User: The target is glutathione S-transferase from Euplotes crassus: MSLIFWHDPISEPSRTVYYVIKKLGIEHELKQVAIVKDTRTEEFKKDVNPAGLIPVIKHDDQFIYESSTIIRYLLDAFDPEEVLLPRTDLKERAKVDYWLSWRNTTYRPASDTAIMKMIVNPMFLGADKPSEEECKALVKATQDELAVIEAAVTDKPYLAGDHLTIADVYLYNEILEGHHLFKLELDGKVKEWFDRVNEDEIVKELTDVLLEILASM

The starting minibinder is: MSSLEEFAKAIREYLIEDGGLSPNDELTESELQDFIAEAFIEAEEEGISNEKYFYIAAFIFSRKQ

Computed backbone of the complex, before any changes:
């Protein structure tokens, strides 16, 4: 069996896939690529992913796209213990799956709007930067979504219960990006949870690689 | 003008003048990434690119997929 993984350590969804690969000890060929520079070429789109995006895996002869799909695939195929993502207990699975969906439907609309208006449009399209007041409102819209996380981790140590699941790693990486991109604040129970997830050896390793890259910028 | 400012200016000029875009144009993020990738090639050929700028763009778009 063969597994090829296209990865950029700066990519939060790619770090979550790499967490799973490392946690399960999956033998793989690592193909490190640069987001935008390498992934938007005609060669990459033709040979790897027509969408021009990472992460991507190729398992034997099949390409698999989308981080949440890749994560579910690898855990269902290679984790007999079912700890990171339950597959036989549907109620416990739903607790984990909720957070993967919540990221896409609730967290991302606010954070994407903030990044587009505060960073992308001024930098690449020549738009005026938003006022300080508008920037605060854009960040607050994302900041307020963390109340859902705070509620979940007030009475338990992790998002889905008493032990770490892939939901924690996925949201940890997302919030790490928001903290560094637009100064998303971490305090209270959310910060305690965030720091607890970072104590995982693999999470810390992958985070430290990112922080080293950011320090060099 | 700093080299970062020159690079950002060159990308904006490429997107507006050669790409036919204005600040009010509606682009998908996919289309924007394609234009930025083309602008990186142009800037590199003109000797005004820097490895840092690739990291900045990669980080801004790092949450995709």

Where does it sit?

Model: Its third helix meets a hydrophobic patch around target Ile10, Leu181 and Leu214, then a charged region around Glu12, Arg108 and Glu177. Helix 2 faces target Val36 and Arg40, and helix 1 target Phe124. All structures and outcomes here are computed from models of the interface, not measured.

User: In helix 3, binder Phe59 touches that hydrophobic patch, and Phe61 target Val36 and Val120. Does the Phe59Gln+Phe61Leu mutant bind less well than the start?

Model: Yes, it is predicted to bind less well. No reliable pose emerges, so contacts cannot explain why. The start remains the incumbent, the best design so far.

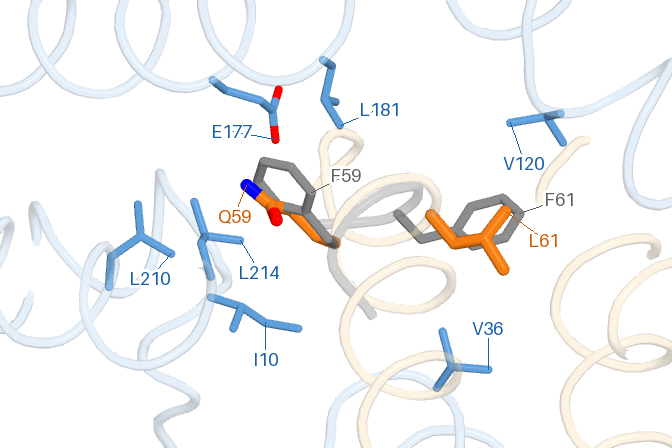
Phe59Gln+Phe61Leu, with old side chains gray, new ones orange, and target residues including Ile10, Val36 and Leu181 blue. Only one of the repeated predictions is pictured each time, with dashes for its possible hydrogen bonds; the text goes by what most predictions agree on, which may be fewer bonds.

User: Binder Tyr55 and Ile56, in helix 3, both rest on target Met217. What happens with Tyr55Ile+Ile56Ala?

Model: Predicted binding improves, and both substitutions are kept. Ile55 reaches target Ile213 as well as Met217, while Ala56 only grazes Met217. A branched aliphatic side chain may fit this greasy surface better than tyrosine, though neither substitution is tested alone.

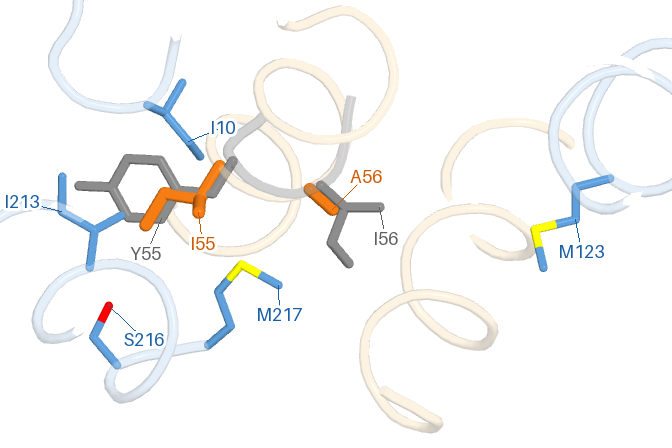
Tyr55Ile+Ile56Ala beside target Ile10, Ile213 and Met217.

User: Binder Phe59 and Phe61 still meet the hydrophobic patch and the valines. Does Phe59Tyr+Phe61Tyr reduce affinity?

Model: Yes, modelled affinity decreases. Tyr59 stays on the patch but leaves target Glu177 and His180, and Tyr61 loses target Val36. The hydroxyls may be awkward to bury among nonpolar side chains.

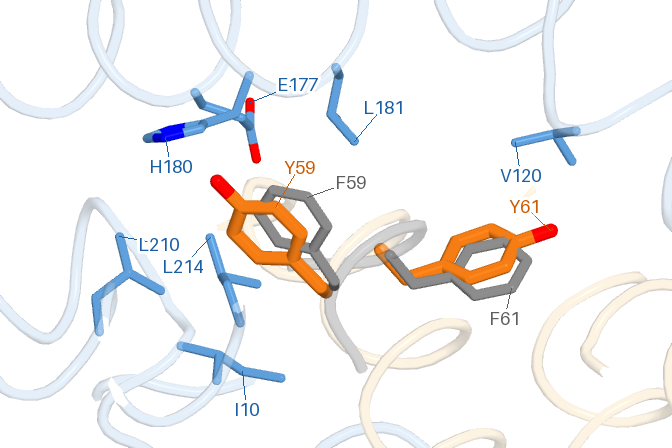
Phe59Tyr+Phe61Tyr among target Ile10, Val120, Leu181 and Leu214.

User: Binder Ile11, in helix 1, touches target Phe124. Binder Ser62, in helix 3, hydrogen-bonds to target Ser11 and Glu177. How does Ile11Arg+Ser62Tyr change affinity?

Model: It is predicted to lower it sharply. The binder cannot be placed with confidence, so charge against a ring, or crowding at position 62, is only a guess.

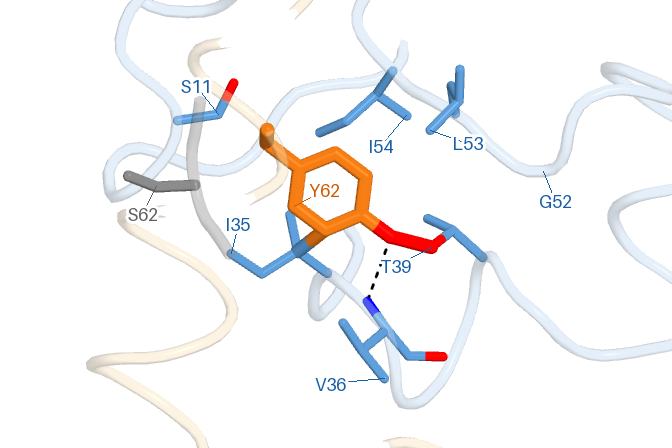
Ser62Tyr near target Ser11, Ile35 and Leu53.

User: Binder Gln33, in helix 2, lies against target Val36 and Arg40, and Ser62 retains those hydrogen bonds. Does Gln33Leu+Ser62Pro compromise binding?

Model: Yes, in the predictions it does. Leu33 loses target Val36, and Pro62 moves to target Asp112 and Met116. Proline cannot donate hydrogen bonds and may distort the helix end.

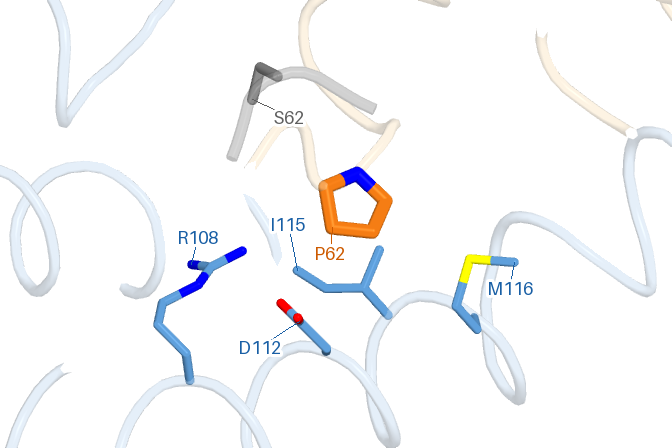
Ser62Pro near target Asp112 and Met116, with the old binder overlaid on the new pose.

User: Binder Ala37, in helix 2, touches target Val36 and Arg40, while Ser62 still bonds to target Ser11 and Glu177. Does Ala37Ser+Ser62Asp bind less well than the incumbent?

Model: No, it is predicted to bind better and becomes the incumbent. Ser37 hydrogen-bonds to the backbone of target Val36 and Lys37. Asp62 bonds to target Ser11, the Glu12 backbone and, through its own backbone, Arg108. Together these bonds may outweigh repulsion from target Glu12 and Glu177.

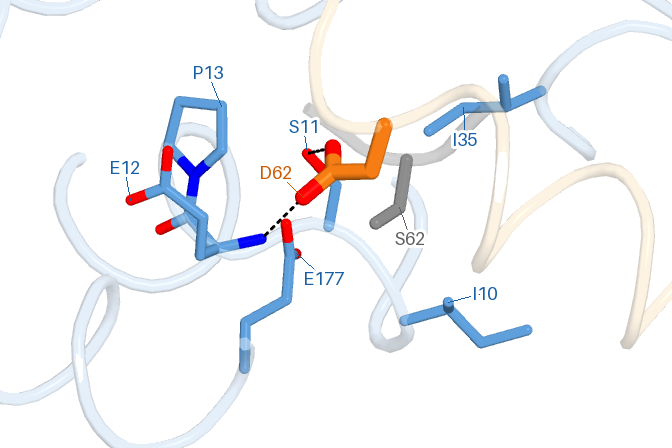
Ser62Asp beside target Ser11, Glu12 and Glu177.

User: Binder Asp62 now holds that network, and Phe54, in helix 3, touches target Lys37. What happens with Phe54Glu+Asp62His?

Model: Predicted binding deteriorates. Glu54 forms a salt bridge with target Lys37, but His62 makes none of aspartate's hydrogen bonds, which probably costs more than the bridge returns.

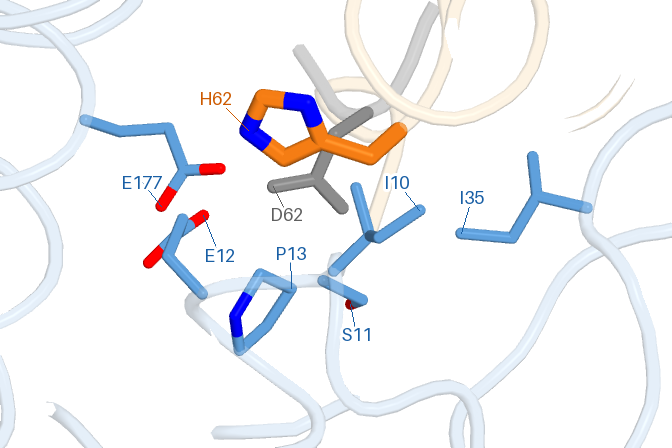
Asp62His beside target Ser11, Glu12 and Glu177.

User: The binder's terminal Gln65 touches target Ile35 and Leu53 and bonds to the Ile54 backbone. Does Asp62Arg+Gln65Asn, which also replaces the hydrogen-bonding aspartate, reduce affinity?

Model: Yes, computed affinity falls steeply. Arg62 forms salt bridges with target Glu12 and Glu177 but lacks aspartate's hydrogen bonds, and Asn65 loses target Ile35. Fit may matter more here than complementary charge.

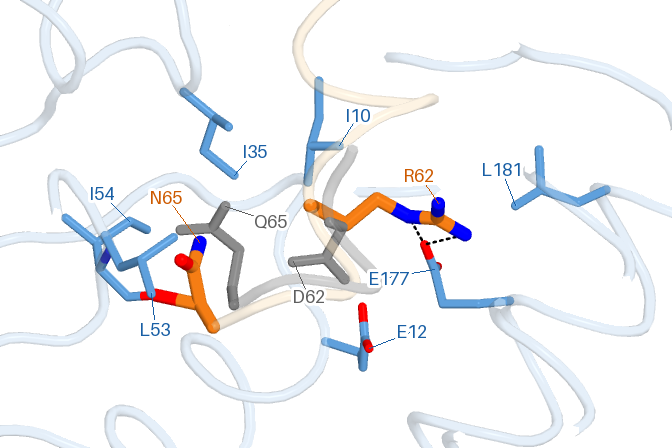
Asp62Arg+Gln65Asn among target Glu12, Ile35, Ile54 and Glu177.

User: Binder Glu26, in a loop, has no lasting target contact, and Ile60, in helix 3, touches target Ile119 and Phe124. How does Glu26Lys+Ile60Leu change affinity?

Model: It is predicted to raise it, so both carry forward. Lys26 also finds no stable partner, and Leu60 keeps only target Phe124. However, binder Leu4 gains target Ile115 and Leu181, and binder Glu5 gains target Ile119. The pair may help indirectly by letting helix 1 settle against the target.

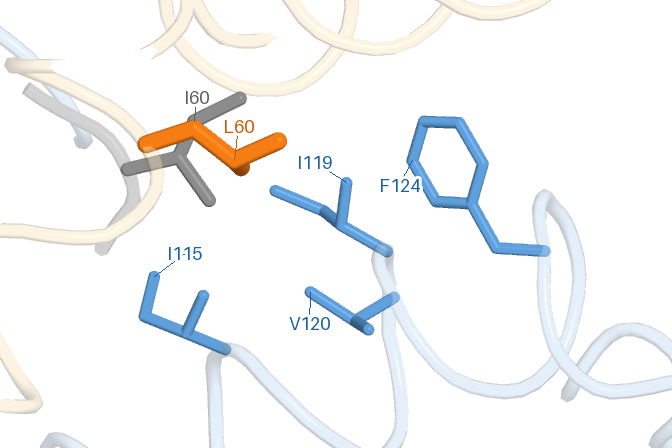
Ile60Leu near target Ile115, Ile119 and Phe124.

User: Binder Ser22, in a loop, has no regular target partner, and Phe61 rests on target Val36. Does Ser22Thr+Phe61Leu compromise binding?

Model: Yes, severely, as modelled. Thr22 stays unengaged and Leu61 touches target Val36 and Val120, but the new contacts of binder Leu4 and Glu5 disappear. The ring may support the orientation that seats helix 1.

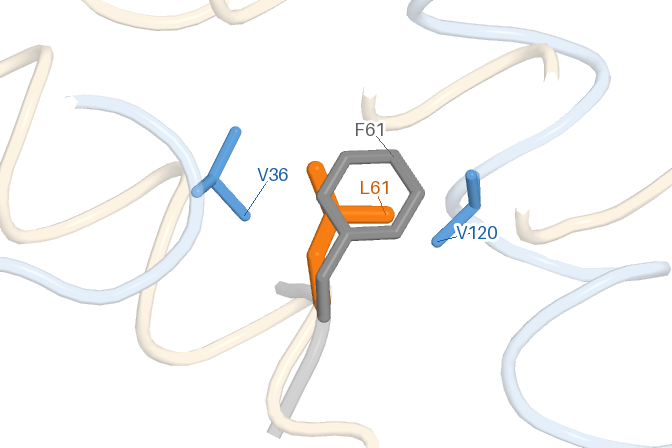
Phe61Leu beside target Val36 and Val120.

User: With binder Phe61 on target Val36, and Gln65 on target Ile35 and Leu53, does Phe61Leu+Gln65Asn bind less well than the incumbent?

Model: Yes, predicted binding is far weaker. The binder shifts, Asn65 moves to target Pro13 and Pro55, and the same helix 1 contacts vanish. Both substitutions recur in poorer mutants, but neither is isolated.

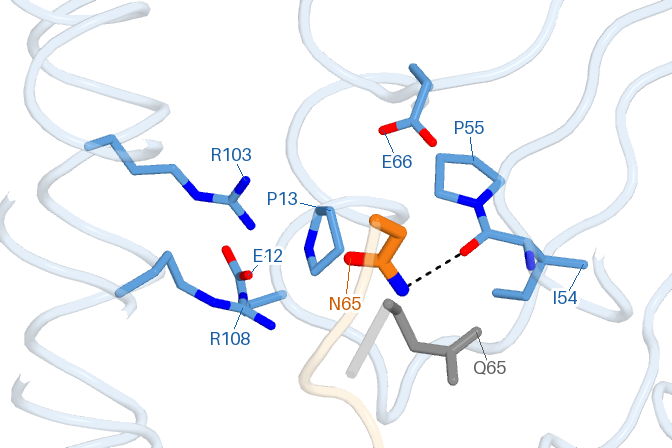
Gln65Asn near target Pro13, Ile54 and Pro55.

User: Near the binder's N-terminus, Ser2 brushes target Leu181, and Phe40, in helix 2, touches target Lys37. What happens with Ser2Phe+Phe40Gln?

Model: Binding is expected to deteriorate greatly. Phe2 merely skims target His180, while Gln40 keeps target Lys37. Glutamine may cover the lysine's carbon chain less well, though the contacts hardly explain so large a drop.

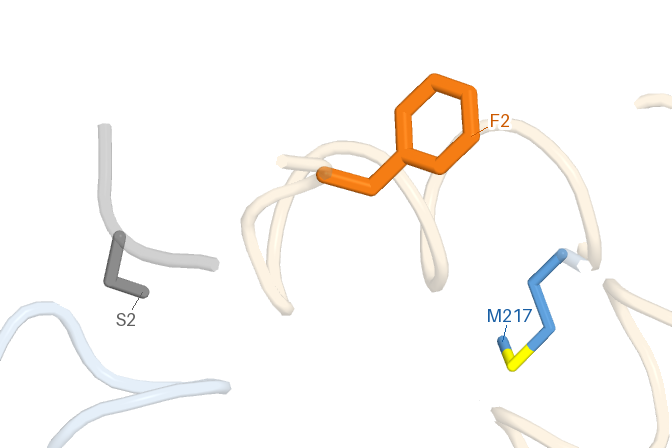
Ser2Phe with target Met217, the old binder superimposed on the new pose.

User: In helix 1, binder Leu4 nestles against target Ile115, Leu181 and Phe182, and Ala8 against target Met123 and Phe124. Does Leu4Phe+Ala8Val reduce affinity?

Model: Yes, predicted affinity decreases. Phe4 holds no consistent contact, and Val8 scarcely reaches target Met123. The larger side chains probably do not fit this closely packed face.

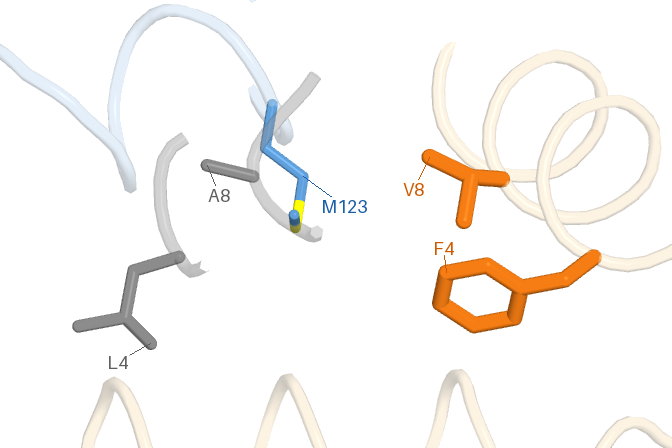
Leu4Phe+Ala8Val with target Met123, the old binder overlaid on the new pose.

User: In helix 3, binder Phe54 touches target Lys37, and Ala58 target Ile10 and Ile35. How does Phe54Met+Ala58Gly change affinity?

Model: Computed affinity is about unchanged, so the incumbent stays. Met54 adds target Ala34, while Gly58 almost loses its partners. Gains and losses may cancel.

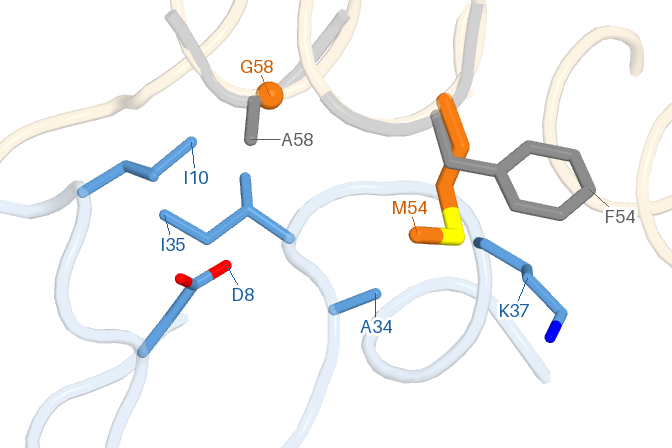
Phe54Met+Ala58Gly among target Ile10, Ala34, Ile35 and Lys37.

User: Binder Ala8 and Arg12, in helix 1, both touch target Met123 and Phe124, and the arginine bonds to the Met123 backbone. Does Ala8Lys+Arg12Met compromise binding?

Model: Yes, the predicted loss is large. Lys8 takes over that backbone bond, but Met12 disengages, and binder Leu4 and Glu5 lose contacts. A long side chain at position 8 may push helix 1 away just as the arginine anchor is removed.

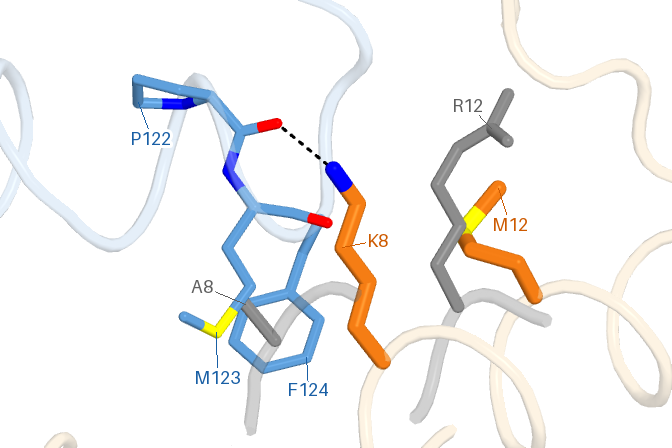
Ala8Lys+Arg12Met near target Met123 and Phe124, with the old binder overlaid on the new pose.

User: Which design is best overall?

Model: The one carrying Glu26Lys+Ala37Ser+Tyr55Ile+Ile56Ala+Ile60Leu+Ser62Asp. It is predicted to bind far better than the start, with a confidently modelled interface.

Its sequence is: MSSLEEFAKAIREYLIEDGGLSPNDKLTESELQDFISEAFIEAEEEGISNEKYFIAAAFLFDRKQ

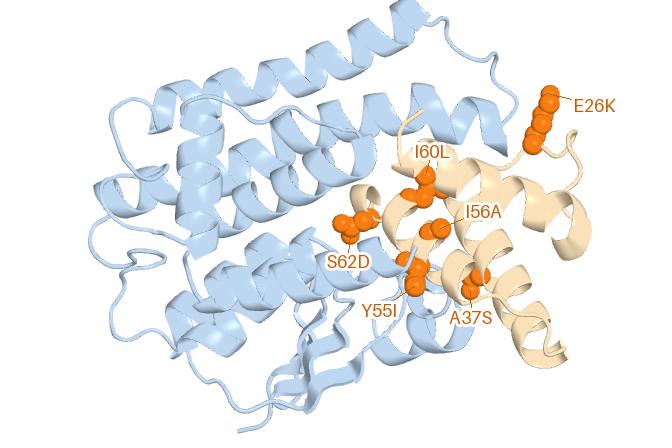
The final complex, with the target pale blue, the binder pale orange and the substituted side chains as orange spheres.

User: What does this target want from a binder?

Model: The substitutions come in pairs, so preferences at single positions are inferences. The predictions favor a hydrophobic helix 3, with binder Ile55 and Phe59 on the patch around target Ile10 and Ile213, Leu60 on target Phe124, and Phe61 on target Val36. They favor a snug helix 1, with leucine at 4, a small alanine at 8, and Arg12 bonding to the target's Met123 backbone.

Short hydrogen-bonding side chains suit the polar spots: binder Ser37 against the backbone of target Val36 and Lys37, and Asp62 beside target Ser11. Salt bridges accompany them, from binder Asp34 to target Arg40 and Lys45, and from binder Arg63 to target Glu174 and Glu177.

The predictions argue against polar replacements at binder position 59, leucine or tyrosine at 61, bulk or proline at 62, larger residues at 4 and 8, and shortening Gln65. An added salt bridge seems a poor trade when it comes at the expense of well-placed hydrogen bonds.